# Substitutions in a nanobody directed at a DUF2267 protein

The target is a DUF2267 domain-containing protein from Nostocales, and the sequence used may be one domain of it.

Target: MQYEEFITHVQSLALSDSRVEAERATRATLETIQERIPAEEVQALAEQLPGEIRNYLETSQGQPGQIFNLQEFINRTSQKENIEPTTAAIHVRAVFAVLQNAVVPEKFASFHAYFSHDYEELFTSASSSEVST

Starting nanobody: EVQLVESGGGLVQAGGSLRLSCAASGFTSSDRSTTWYRQAPGKEREWVAAIYPSGSTSYADSVKGRFTISRDNSKNTVYLQMNSLKPEDTAVYYCNVIELPEDETPRKYWGQGTQVTVSS

Residues are numbered sequentially along each chain, not by an antibody scheme. All structures and effects on binding are computational judgments of a predicted interface, not measurements.

The site centers on a largely helical stretch of the target, from P105 to E120. The nanobody's framework W47 rests against target P105, E106 and A109, and S33 in CDR1 meets A113. In CDR2, Y52 contacts target A109 and H112, P53 lies against H117 and E120, and S54 hydrogen bonds to E120. From CDR3, I98, L100 and P106 gather around target Y114, with P106 also reaching the target's loop residues P38 and I67.

Each step modifies the best design so far, called the parent, and is compared with it.

## Step 1: I98E + L100E

For the I98E + L100E variant, predicted affinity falls sharply. In the parent, I98 covers target A113 and Y114, while L100 contacts Y114 and S116. With glutamates here, the nanobody cannot be placed reliably. Burying carboxylates against a methyl group and an aromatic ring probably costs too much desolvation, although the two effects cannot be separated. The parent stays.

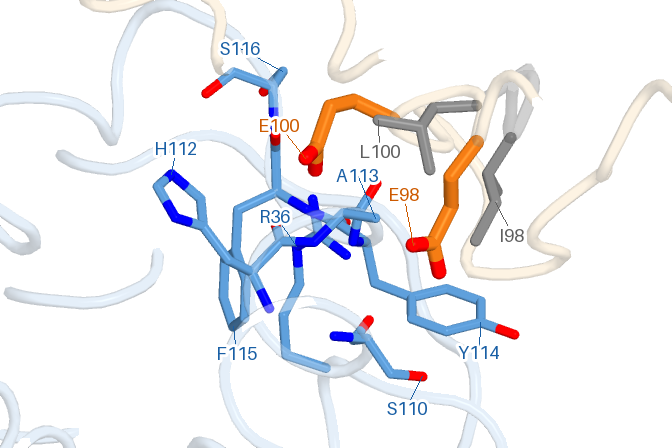
I98E + L100E laid onto the parent's pose near target A113, Y114 and S116, with old side chains gray, new ones orange and target residues blue. In every panel, a dashed line is a polar contact in that particular model; a bond that most other predictions lack is treated as absent in the text.

## Step 2: P53M

Incorporating P53M is predicted to reduce affinity greatly, so it is dropped. Methionine keeps proline's contacts with target H117 and E120 and adds S116, but the neighboring binder residue S54 loses its side-chain hydrogen bond and packing with E120. A long, flexible residue may unsettle a CDR2 turn that the compact proline holds in shape.

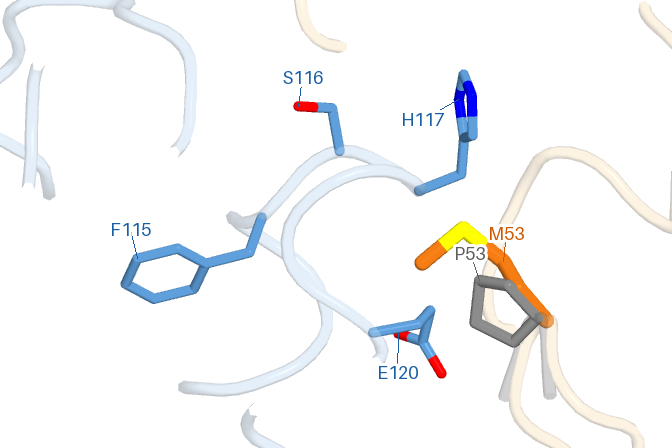
P53M with target F115, S116, H117 and E120.

## Step 3: S33L + G55V

The pair S33L + G55V severely weakens modelled affinity and is discarded. S33 sits against target A113, G55 has no consistent target contact, and the variant finds no dependable binding position. Leucine may be too large for the space beside A113, or valine may strain a turn that needs glycine's flexibility.

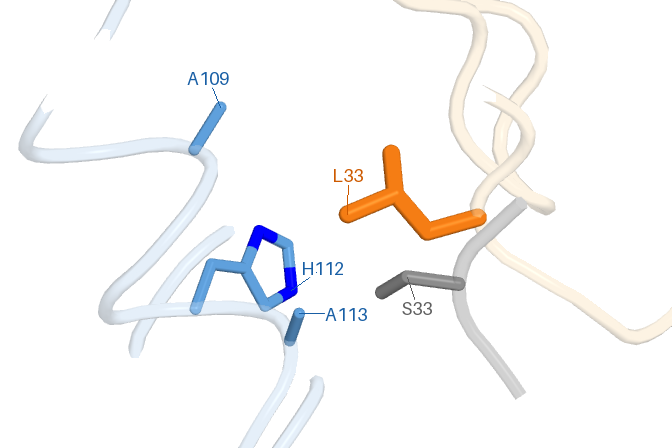
S33L with target A109, H112 and A113.

## Step 4: K108R

The K108R variant's predicted engagement with the target remains about steady. The lysine in CDR3 only grazes target Y114, and arginine grazes both Y114 and S110. Exchanging one long cation for another at the rim changes little, and the parent keeps K108.

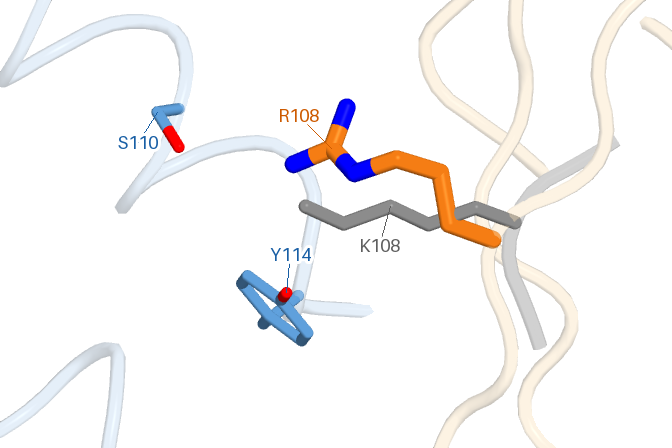
K108R with target S110 and Y114.

## Step 5: I98F + L100F

When I98F + L100F is introduced, predicted binding is greatly weakened. The aliphatic contacts around target Y114 give way to an uncertain pose. Since phenylalanine is also nonpolar, hydrophobicity alone seems insufficient: at least one of these positions probably needs a smaller or differently shaped side chain. I98 and L100 remain.

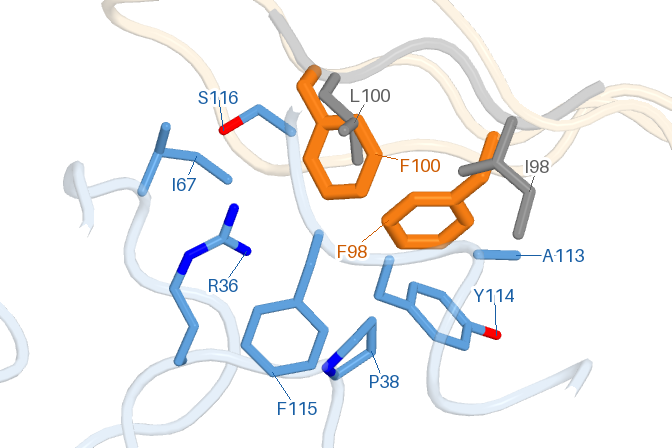
I98F + L100F near target I67, A113, Y114, F115 and S116.

## Step 6: A50K + Y52E

For the A50K + Y52E variant, computed affinity drops steeply, and the parent is retained. In the parent's CDR2, A50 brushes target A109 and Y52 lies across A109 and H112. The variant has no trustworthy pose. Losing the aromatic ring, crowding the helix with lysine and burying new charges are all possible causes.

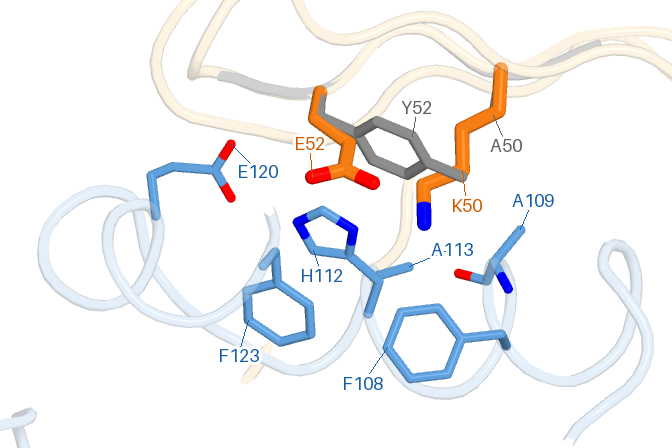
A50K + Y52E laid onto the parent's pose near target A109, H112 and A113.

## Step 7: P53R + T57A

Incorporating P53R + T57A is expected to cut affinity substantially, and neither substitution is kept. P53 contacts target H117 and E120, whereas T57 makes no lasting contact. Arginine might seem a natural partner for E120, yet no reliable complex emerges. This agrees with the result for P53M, although T57A may contribute.

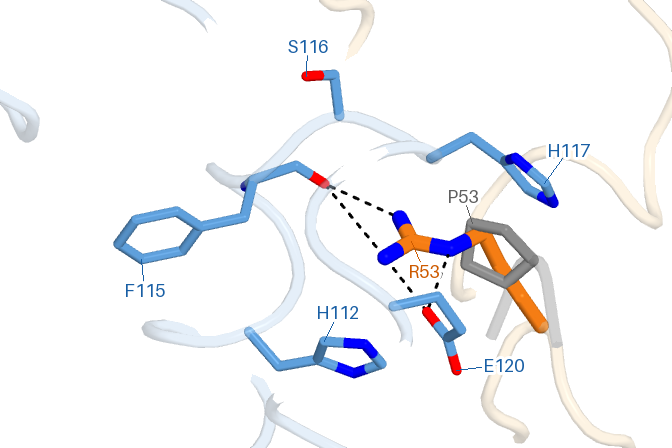
P53R near target S116, H117 and E120.

## Step 8: P106V

The substitution P106V markedly weakens predicted affinity and is set aside. Valine touches the same target residues as proline, namely P38, I67 and Y114, so the contacts do not explain the loss. Its branching close to the backbone may suit this part of CDR3 poorly.

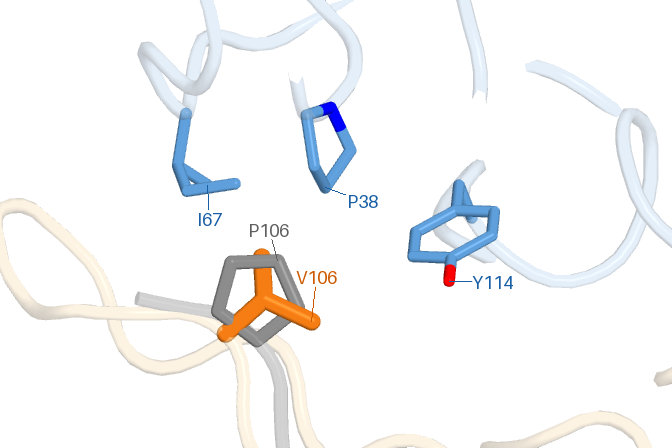
P106V with target P38, I67 and Y114.

## Step 9: D103G

The D103G variant's predicted engagement intensifies, and it becomes the parent. D103 has no stable contact with the target. Glycine lightly touches target I67, and the binder's L100 now also reaches I67. Removing a charge and freeing the backbone plausibly lets CDR3 settle closer to this target loop.

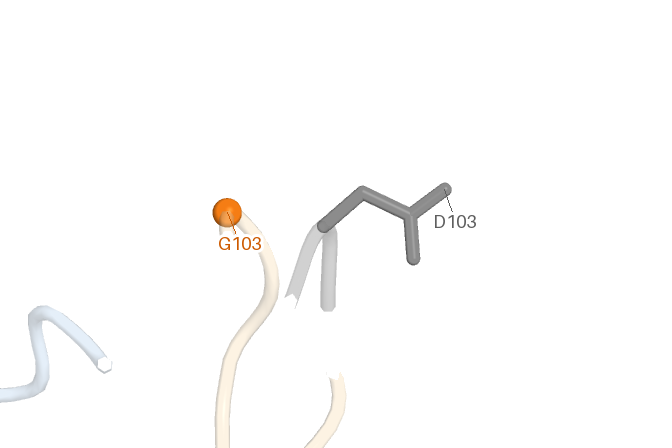
D103G, with no target residue close enough to be drawn.

## Step 10: L100R

When L100R is introduced into the new parent, modelled binding is drastically weakened. Leucine here nestles among target I67, Y114, F115 and S116, while arginine leaves the pose unresolved. This single substitution shows that position 100 matters in itself. Together with the glutamate and phenylalanine variants, it suggests a greasy patch suited to a medium-sized aliphatic group. L100 stays.

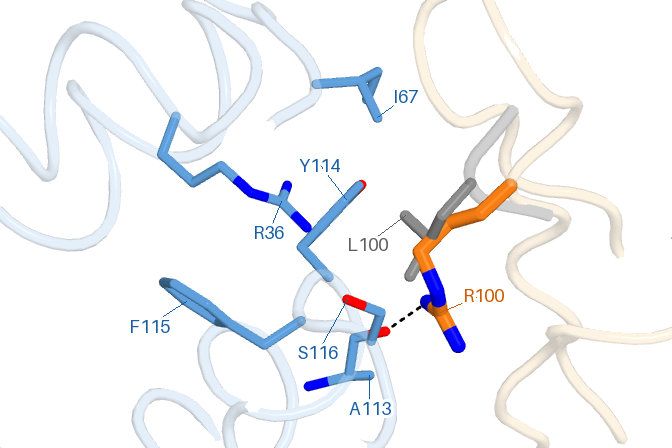
L100R near target I67, Y114, F115 and S116.

## Step 11: E104L

For the E104L variant, predicted affinity stays roughly level. Glutamate and leucine both merely skim target G65 and I67. This CDR3 side chain is probably too exposed for its chemistry to matter much, and E104 is retained.

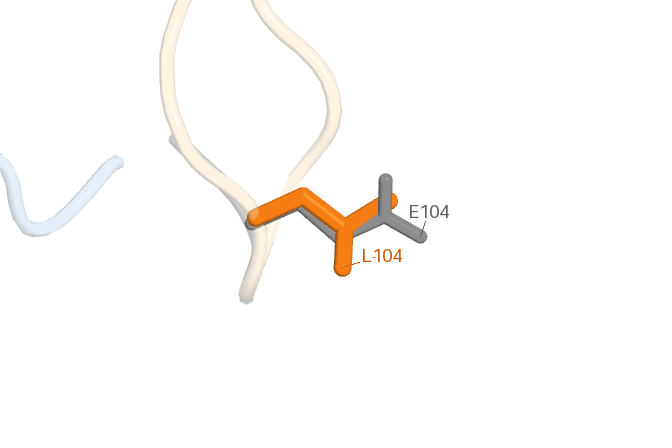
E104L, with no target residue close enough to be drawn.

## Step 12: P53K

Incorporating P53K is predicted to reduce affinity heavily. Proline's contacts with target H117 and E120 are replaced by an ill-defined pose. Methionine, arginine and lysine are all long and all remove proline's backbone constraint, so either feature could be responsible. A nearby acidic residue does not appear to compensate, and P53 stays.

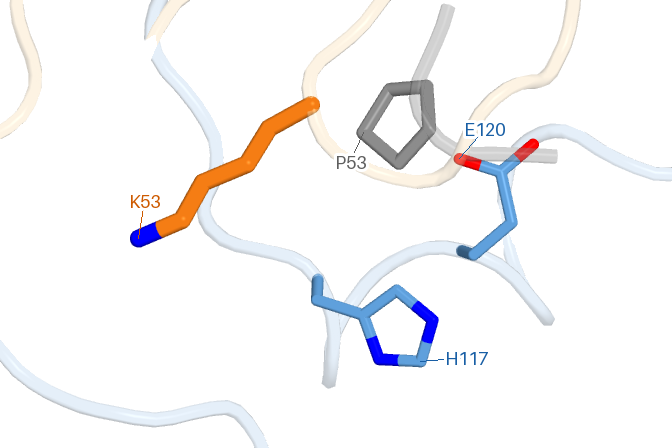
P53K with target H117 and E120.

## Step 13: P106A

The substitution P106A improves computed affinity and is carried forward. Alanine keeps the contact with target Y114 but gives up P38 and I67, so added packing here is not the explanation. A small, unbranched residue may let CDR3 fit the target better than either proline or valine does. The valine comparison is imperfect, because that variant lacked D103G.

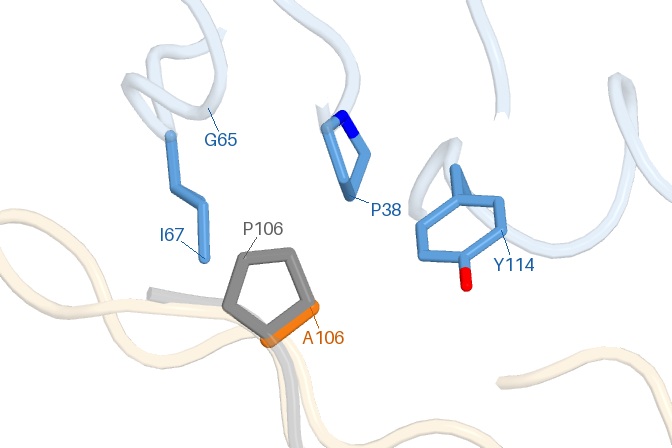
P106A with target P38, G65, I67 and Y114.

## Step 14: S30R + D31T

The S30R + D31T variant's engagement is predicted to strengthen, making it the next parent. In CDR1, S30 formerly grazed target H117, while R30 has no regular contact. D31 brushed S116 and H117, and T31 now sits firmly against S116.

The rest of the interface shifts too. The binder's S33 gains a hydrogen bond to the backbone of target A113, and Y52 gains contact with A113. P53 moves from H117 and E120 to S116, and S54 loses its backbone hydrogen bond to E120. The more positive CDR1 may suit this acidic target, or threonine may seat it better, but neither substitution can be credited alone.

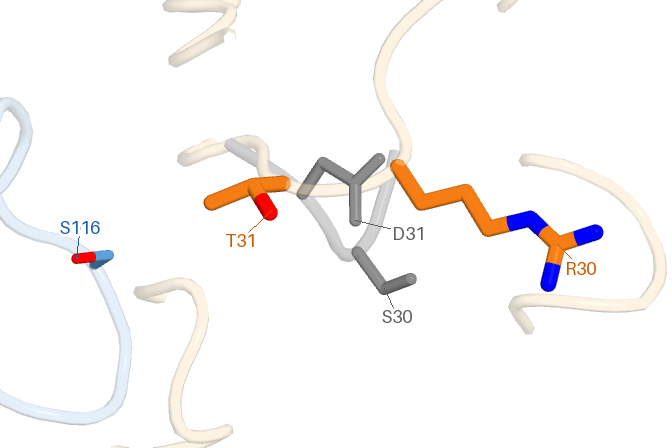
S30R + D31T with target S116, the old binder laid onto the new pose.

## Step 15: P101N

When P101N is introduced, predicted binding is essentially unchanged. Proline and asparagine each make only glancing contact with target I67. This CDR3 position apparently does not depend on proline's rigidity, and the parent keeps P101.

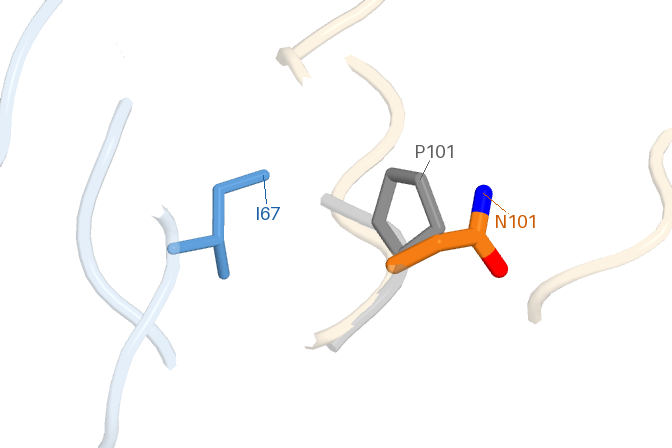
P101N with target I67.

## Step 16: E104G + T105I

For the E104G + T105I variant, modelled affinity holds about level. In the current parent, G103 and E104 form main-chain hydrogen bonds with the backbone of target I67, and the variant loses them. G104 only skims target G65 and I67, as T105 did, and I105 just brushes I67. The contacts do not explain why the loss costs so little. The parent stays.

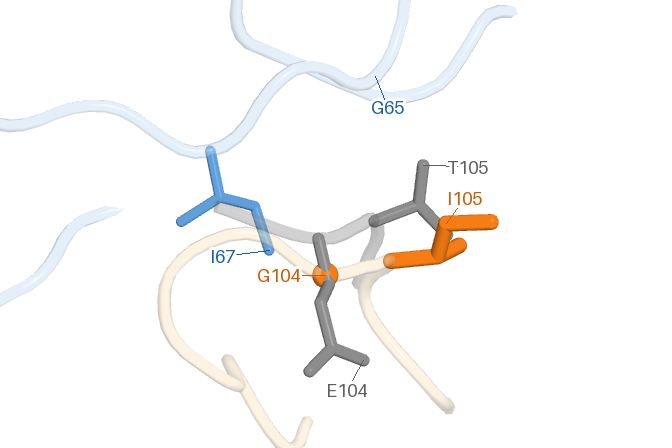
E104G + T105I with target G65 and I67.

## The resulting design

The best design carries S30R + D31T + D103G + P106A. It is predicted to bind far better than the starting nanobody, with a confidently modelled interface.

Final nanobody: EVQLVESGGGLVQAGGSLRLSCAASGFTSRTRSTTWYRQAPGKEREWVAAIYPSGSTSYADSVKGRFTISRDNSKNTVYLQMNSLKPEDTAVYYCNVIELPEGETARKYWGQGTQVTVSS

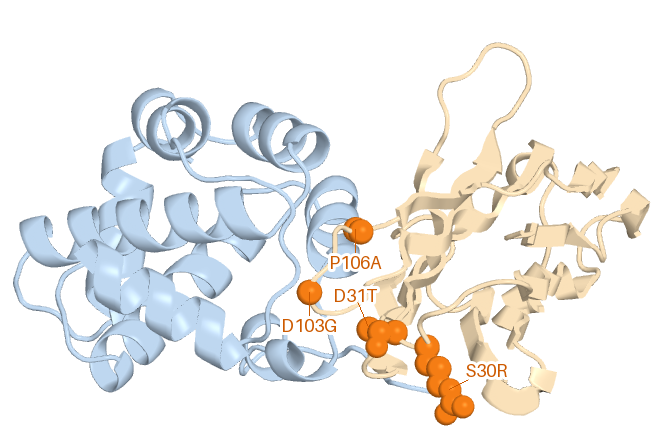
The final complex, with the target pale blue, the binder pale orange and side chains that differ from the start as orange spheres.

## What the target wants from a binder

The predictions favor aliphatic side chains around target Y114: I98, L100, which also contacts F115, and a small alanine at 106. Along the target helix, the binder's aromatic W47 covers P105, E106 and A109, and Y52 covers H112 and A113.

Small residues complete that face. The binder's S33 hydrogen bonds to the backbone of target A113, T31 and P53 meet S116, and S54 and S56 hydrogen bond to E120. Arginine at 30 is favored together with T31, though it makes no steady contact.

In CDR3, the predictions prefer glycine to aspartate at 103, where the binder's main chain pairs with that of target I67. K108 forms a salt bridge with target E40 in the final model. Positions 101, 104, 105 and 108 tolerate the substitutions tried, without gain.

The predictions disfavor arginine at 100, paired glutamates or phenylalanines at 98 and 100, long side chains at 53, and valine at 106. They also disfavor S33L + G55V and A50K + Y52E, each tested only as a pair.